Client: How does a nanobody grip a surface where greasy side chains lie among charged ones? Covering the first can mean stripping water from the second. My target is a bacterial PPC domain-containing protein, possibly one domain of it.

Target: MEYLQEENRYLLKLQRGEPVIDSLLRFFTREKIDTGFVRAIGALKNVELGYFDFATKVYLRNKFPATYELLSFQGNISLVDGFPFCHAHVVLGEPTFHTIGGHLFEAEVAVTFEALIEKSSRLVTRKFDPETGLKLWQLG

Starting nanobody: QVQLVESGGGLVQAGGSLRLSCAASGFTSGISAMAWYRQAPGKEREWVAAINLYTSETKYADSVKGRFTISRDNAKNTVYLQMNSLKPEDTAVYYCYVRNSDFYWGQGTQVTVSA

Predicted structure:
């Protein structure tokens, strides 16, 4: 990975073959980015997506081994148990120009992953939500 | 597929010690952090301690600082909670908790501290 820093903003590039979420979490840990946002474009493969089924409180999960255009990566960074956590959703483009998307569990960089990361000065944590069984943002 | 196995719970007298273990298996991606939570009867589950698996940095709830120590086995996906100077208010089911891009709970292990 390569990056440049300008104040509270980071321009980050992940290399072909790097795991996206793991690489981002290592970067946030090293740079002490506890709260913030990530947006990115690129190309990914071996993508694992989720859809949260509210009725069962379980993610439907699927793995997509092909290579996709990363049309949108929208993520936020917050603290869980005192350490950085990345919650991200993606939109992926197919050769037919149809799209798939969902919650991103992980993916491999197929060509590039080019990101803007904005560190917030305000701390956000996540708290267990009994209604969903998920850890959701706690603001205040 | 993903499994967390807690062990080491039991009955102990106040002032005593126990060591809990949590072994994680079935993960296809890296684990970024592991934590211990506990739940006393009639209460909500509360955070106890956590360890970052990239750096080995540890964090503790105020109620256990100085008495409990979280640690890891570098050769295994196993985390320990050394609990010293136990008090009756430490009585709870202790849960292992693991995260990467999702959250996983163990089945829990009972710790009972008698007066």
């Amino acid at each position: 990975m390569e990056y440049l820093q300008e104040e509270n903003r980071y321009l980050l590039k992940l290399q072909r073959g790097e795991p996206v979420i793991d690489s981002l979490l290592r970067f946030f840990t090293r740079e002490k980015i506890d709260t913030g946002f990530v947006r990115a474009i690129g190309a990914l493969k071996n993508v694992e997506l989720g859809y949260f089924d509210f009725a069962t409180k379980v993610y439907l999960r699927n793995k997509f081994p092909a290579t996709y255009e990363l049309l949108s990566f929208q993520g936020n960074i917050s603290l869980v148990d005192g350490f950085p956590f990345c919650h991200a959703h993606v939109v992926l483009g197919e050769p037919t120009f149809h799209t798939i998307g969902g919650h991103l569990f992980e993916a491999e960089v197929a060509v590039t992953f080019e990101a803007l990361i904005e560190k917030s000065s305000r701390l956000v944590t996540r708290k267990f939500d009994p209604e969903t069984g998920l850890k959701l943002w706690q603001l205040g | 597929q993903v499994q967390l196995v807690e062990s080491g719970g039991g009955l102990v007298q106040a002032g005593g010690s126990l060591r809990l273990s949590c072994a994680a298996s079935g993960f296809t991606s890296g684990i970024s952090a592991m934590a211990w939570y506990r739940q006393a009867p009639g209460k909500e589950r509360e955070w106890v301690a956590a360890i970052n698996l990239y750096t080995s940095e540890t964090k503790y709830a105020d109620s256990v600082k100085g008495r409990f120590t979280i640690s890891r086995d570098n050769a295994k996906n196993t985390v320990y909670l050394q609990m010293n100077s136990l008090k009756p208010e430490d009585t709870a089911v202790y849960y292992c908790y693991v995260r990467n891009s999702d959250f996983y709970w163990g089945q829990g292990t009972q710790v009972t501290v008698s007066a």

Consultant: Buried charges generally need polar partners, so both shape and chemistry matter. Every structure and outcome here is computed, not measured. Numbering is sequential along each chain, not an antibody scheme. Mutations are always in the binder, and the residues it touches are the target's.

Client: A50 in CDR2 rests on F83, while S101 in CDR3 hydrogen-bonds to H103 and F105 and lies against the F105 side chain. How does the A50G, S101T variant compare with the starting design?

Consultant: Its predicted affinity falls short. T101 keeps those contacts and reaches I21, but G50 hardly meets F83. Losing the methyl cover on that ring may be the cost, though the mutations are not separated.

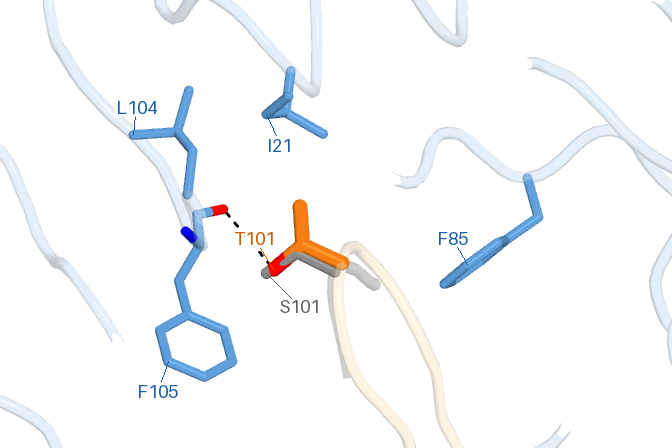
S101T near the target's I21, F85 and F105, with the old side chain gray, the new one orange and target residues blue. Throughout, dashed lines are the polar contacts of just the one model drawn; a bond that most other predictions lack is treated as absent in the text.

Client: T28 in CDR1 has no lasting contact. Y54 in CDR2 hydrogen-bonds to D22 and lies along L25 and R26. Is the T28Q, Y54Q variant worse at binding?

Consultant: Yes, it is predicted to be far worse, with no reliable bound arrangement. Glutamine can hydrogen-bond, but lacks the broad ring that covers this helix, which makes Y54Q the likelier cause.

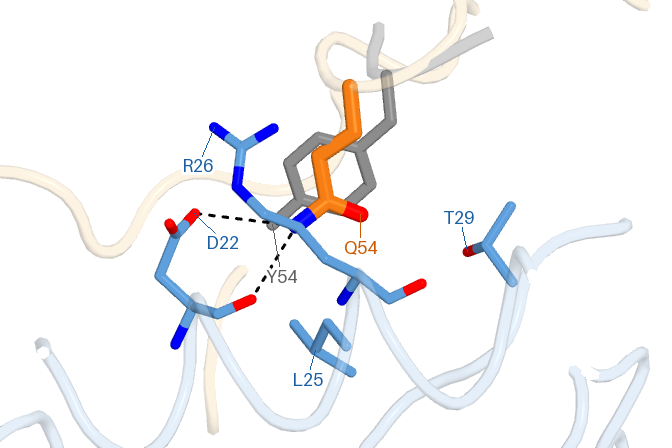
Y54Q beside the target's D22, L25, R26 and T29.

Client: A35 in CDR1 grazes D81. D102 in CDR3 forms a salt bridge with R61 and leans on F105. Evaluate A35R with D102G: better, worse or equivalent?

Consultant: A worse binder, by prediction. R35 pairs with D81 and bonds to the V80 backbone, but G102 gives up the R61 bridge, and the binder's Y37, Y97 and R99 each lose a contact. Crowding around D81 and the missing bridge could both contribute.

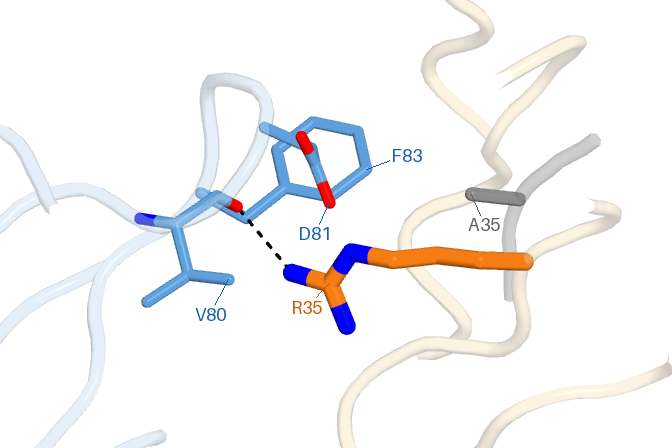
A35R with the target's V80, D81 and F83.

Client: Y104 in CDR3 only brushes R61. Does Y104D impair binding?

Consultant: No, predicted binding is about unchanged. D104 finds no stable partner, and the binder's Y97 and S101 lose some contacts. An opposite charge near R61 apparently does not guarantee a salt bridge. The starting design remains the running best.

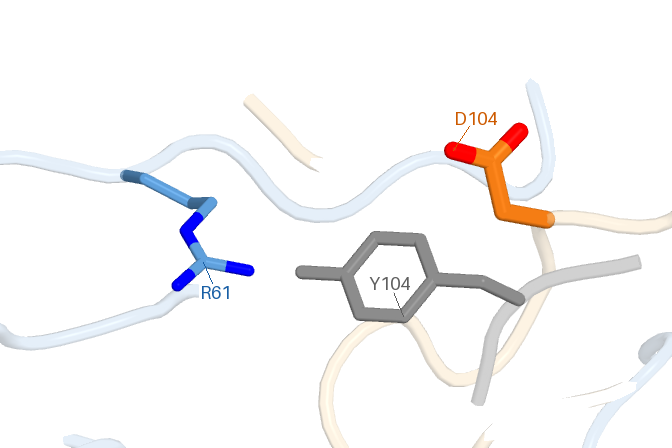
Y104D and the target's R61.

Client: G30 in CDR1 makes no regular contact. Would the G30A variant bind better or worse?

Consultant: Better, in the prediction, and it becomes the running best. The added methyl meets D22. Alanine also restricts the backbone more than glycine, which may help steady the loop.

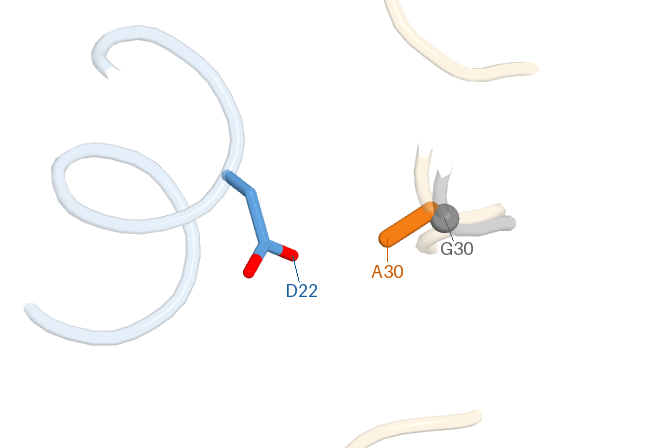
G30A next to the target's D22.

Client: N52 in CDR2 sits against F83, and Y104 now hydrogen-bonds to R61. Does N52T with Y104T give the target a stronger partner?

Consultant: No, a much weaker one is predicted, and no dependable pose emerges. Y104 tolerated replacement earlier, so I suspect threonine's branching close to the backbone at 52. The lost R61 bond could also matter.

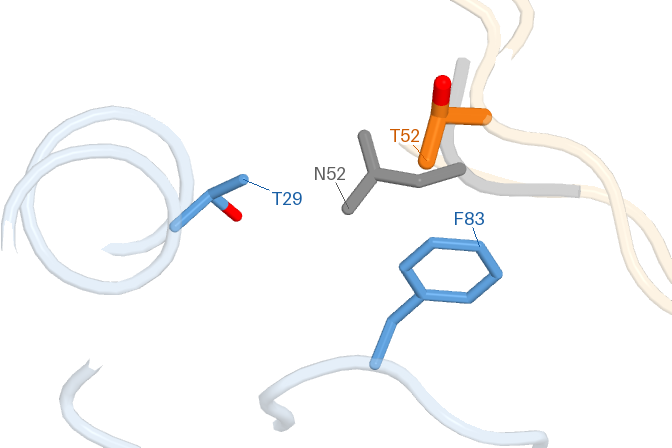
N52T near the target's T29 and F83.

Client: In CDR1, S29 touches E106 and A33 skims F83. How does the S29R, A33V variant compare with the running best?

Consultant: It outperforms it in the modelling, and both mutations carry forward. R29 forms a salt bridge with E48 while still touching E106, and V33 settles against F83, although A30 loses D22. A positive charge plausibly suits the glutamates and a larger hydrocarbon the ring, but I cannot divide the credit.

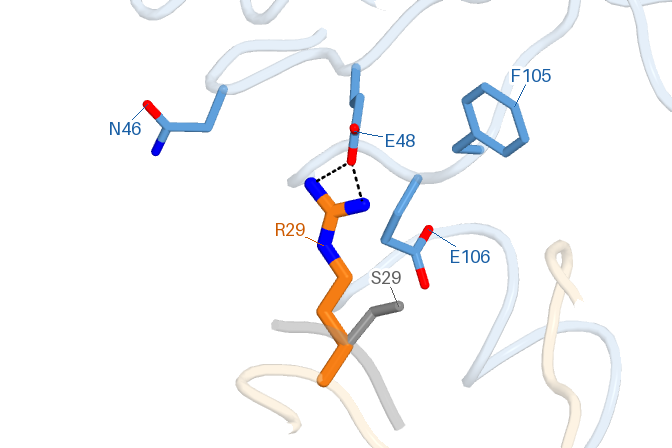
S29R among the target's N46, E48, F105 and E106.

Client: I31 in CDR1 has no persistent contact. Y97, at the base of CDR3, lies against D81 and K135 and hydrogen-bonds to the latter. Is the I31L, Y97K variant worse?

Consultant: No, it is predicted to be better, and becomes the running best. K97 forms a salt bridge with D81, which may outweigh its nearness to the positive K135. L31 still has no partner, though an indirect effect is possible.

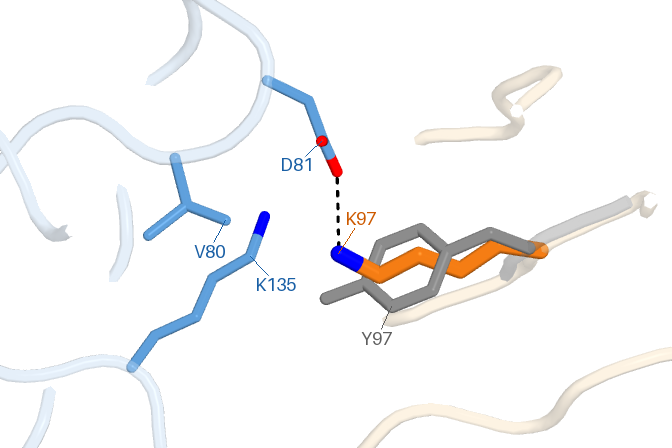
Y97K with the target's V80, D81 and K135.

Client: S32 in CDR1 grazes L25. R99 in CDR3 bonds to the backbone of V80, F83 and P84, pairs with D81 and rests on F85. How do you rate S32I with R99I?

Consultant: A far worse binder by prediction, with no trustworthy placement. Isoleucine at 99 has neither arginine's reach nor a hydrogen-bond donor for this part of the target. Extra bulk at 32 might also disturb CDR1.

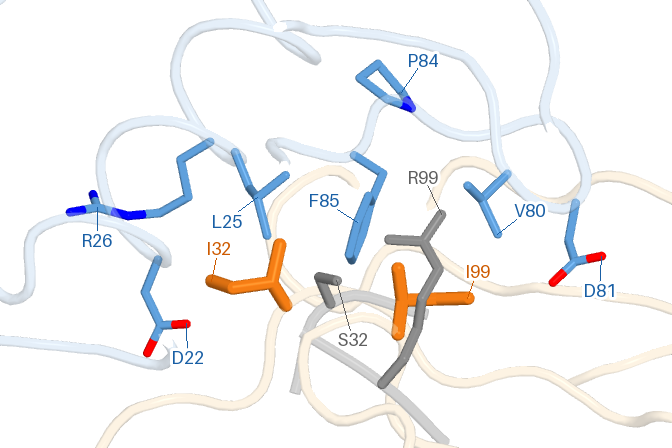
R99I and S32I with the target's D22, L25, V80, D81 and F85.

Client: R29 bridges to E48 and touches E106, close to the like-charged R61. K59 in CDR2 bonds to the G82 backbone and lies over F83. Does R29G with K59W impair binding?

Consultant: Yes, predicted binding suffers severely, and the complex cannot be modelled with confidence. Glycine removes the side chain that reaches the glutamates, and tryptophan may be too bulky beside G82. Either could be responsible.

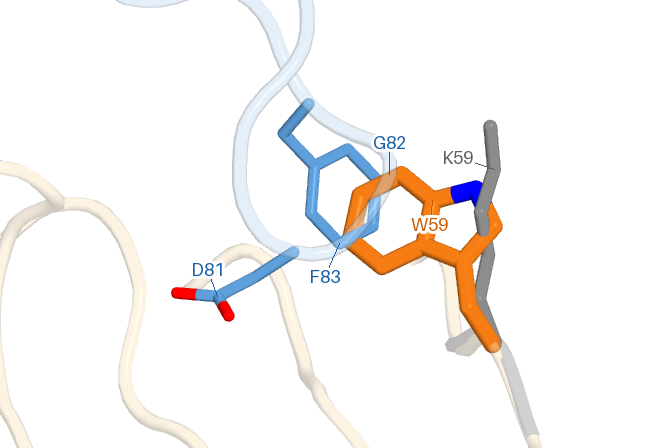
K59W overlaid on the earlier design's pose, near the target's D81, G82 and F83.

Client: S101 now touches I21 and F105 and bonds to the F105 backbone. Would S101F bind better or worse?

Consultant: Worse; predicted binding drops. F101 still touches F105, but loses I21 and the hydrogen bond. Despite its greasy surroundings, this spot seems to suit a small hydroxyl-bearing residue better than a ring.

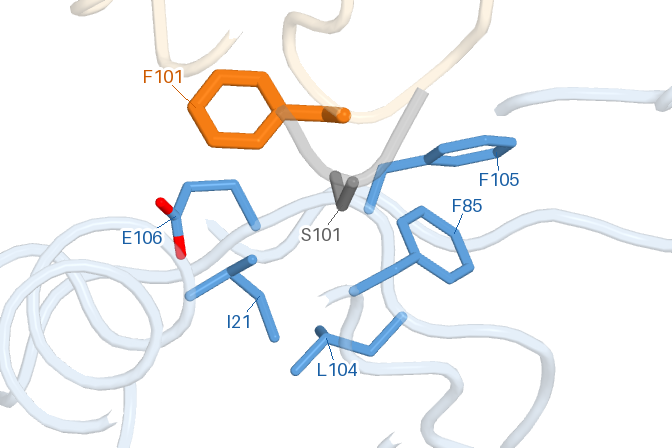
S101F beside the target's I21, F85, L104 and F105.

Client: N52 rests on F83, and N100 in CDR3 lightly brushes L25 and F85. Does N52P with N100M make a stronger partner?

Consultant: No, the prediction is a far weaker one. P52 still meets F83, and M100 only grazes F85. Elsewhere, the binder's Y54 trades its bond to D22 for one to T29, and S101 loses I21. Proline may distort CDR2, though the local contacts do not explain so large a fall.

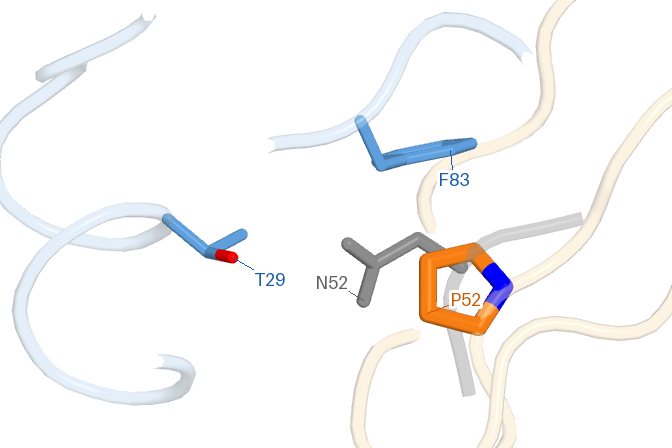
N52P with the target's T29 and F83.

Client: R29 pairs with E48, while R99 pairs with D81 and bonds to the backbone around it. How does the R29Y, R99W variant compare?

Consultant: Its predicted affinity exceeds the running best, and both mutations are kept. Y29 hydrogen-bonds to E48 and lies against E106. W99 spreads over V80, F83, P84 and F85 and hydrogen-bonds to D81. Each ring seems to add covered surface while still offering an acid a partner, though their separate effects are unknown.

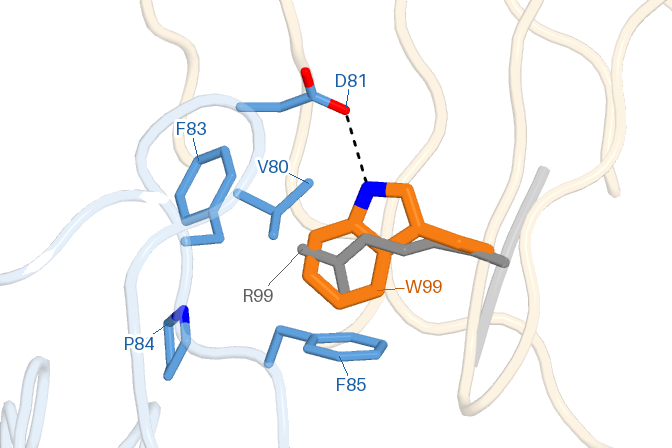
R99W among the target's V80, D81, F83, P84 and F85.

Client: Y29 bonds to E48, and Y54 bonds to D22 while covering L25 and R26. Is the Y29F, Y54V variant worse?

Consultant: Yes, far worse in the prediction, without a credible pose. Both hydroxyls disappear, along with the ring at 54. That fits the earlier variant containing Y54Q, but neither isolates this position.

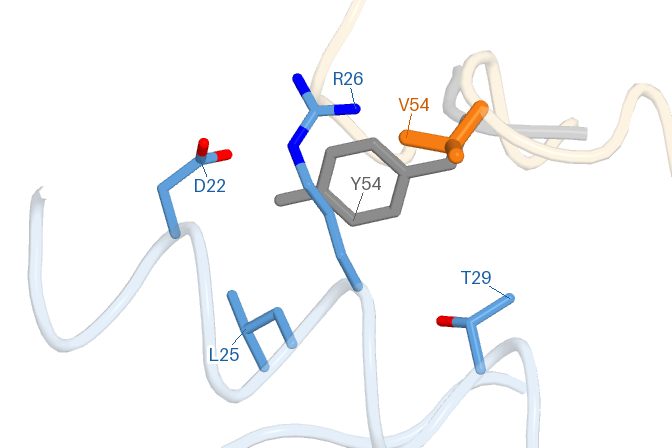
Y54V superimposed on the earlier design's pose, with the target's D22, L25, R26 and T29.

Client: N52 touches F83, and F103 in CDR3 contacts V80, F85 and K135. What is your assessment of N52S with F103H?

Consultant: Roughly equivalent in predicted binding, so the running best stays. S52 maintains the F83 contact, and H103 retains only F85. A small, unbranched residue appears acceptable at 52, as does a more polar ring at 103, unless their effects offset each other.

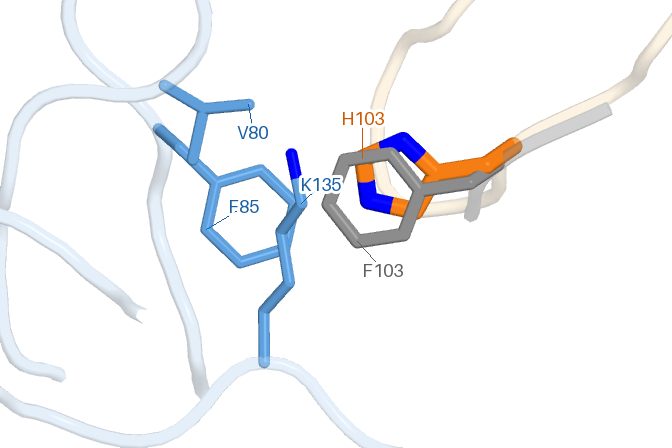
F103H near the target's V80, F85 and K135.

Client: Y29 engages E48 and E106, and S101 sits against I21 and F105. Does Y29M with S101D impair binding?

Consultant: Yes, predicted binding is heavily impaired, and no convincing pose is found. Methionine cannot replace the hydrogen bond to E48, and aspartate would bring a charge into largely nonpolar surroundings. Both may contribute.

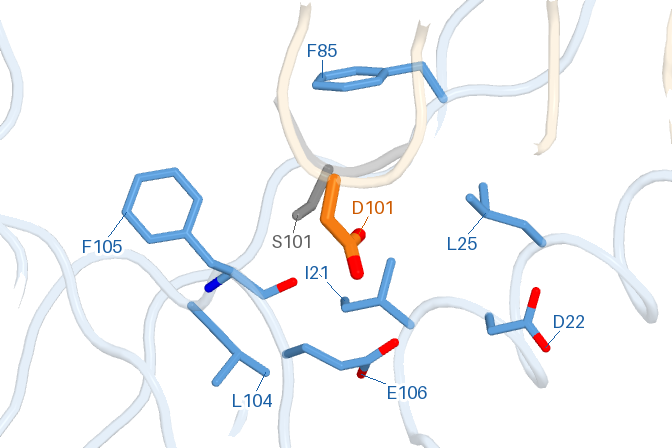
S101D placed on the earlier design's pose, near the target's I21, D22, F85 and F105.

Client: S32 just reaches L25, and N52 rests on F83. Would the S32I, N52I variant bind better or worse?

Consultant: Much worse, by prediction, with its placement left uncertain. Isoleucine branches near the backbone as threonine does, which may be awkward at 52. However, S32I also appeared in another poor variant, so the cause remains open.

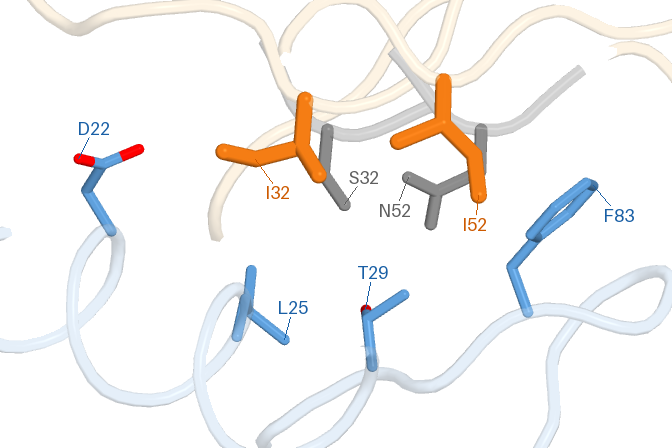
N52I and S32I with the target's D22, L25, T29 and F83.

Client: Which design comes out best overall?

Consultant: The one carrying S29Y, G30A, I31L, A33V, Y97K and R99W. It is predicted to bind far better than the start, with a confidently modelled interface.

Final nanobody: QVQLVESGGGLVQAGGSLRLSCAASGFTYALSVMAWYRQAPGKEREWVAAINLYTSETKYADSVKGRFTISRDNAKNTVYLQMNSLKPEDTAVYYCKVWNSDFYWGQGTQVTVSA

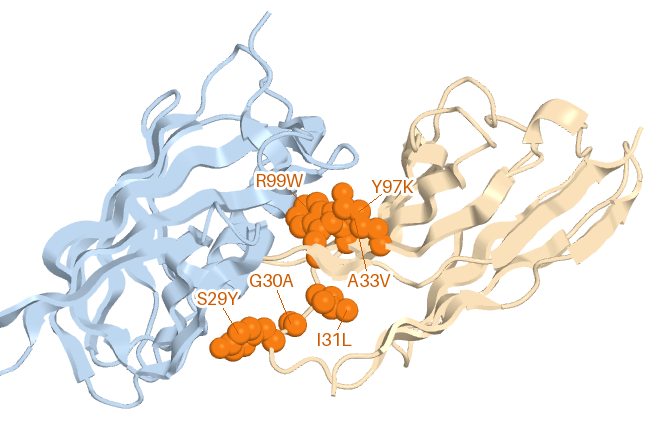
The final complex, with the target pale blue, the binder pale orange and side chains that differ from the start as orange spheres.

Client: What does this target want from a binder?

Consultant: The predictions favor covering its V80 to F85 stretch while giving D81 polar partners. The binder's W99 does both. K97 and framework Y37 also engage D81, framework W47 lies against it, and V33, A50, N52, E57 and K59 surround F83.

Around that center, they favor tyrosines at binder positions 29 and 54, where ring and hydroxyl meet the target's E48 and D22. They also favor alanine over glycine at 30, a small serine at 101 against the target's F105, and D102 paired with the target's R61. Binder positions 103 and 104 look more forgiving.

The predictions argue against a bulky ring at 101. More tentatively, because these mutations came in pairs, avoid a charge there, proline or branching near the backbone at 52, isoleucine at 32 or 99, and tryptophan at 59. Likewise avoid stripping the side chains from 50 or 102, or the hydrogen-bonding groups from 29 and 54.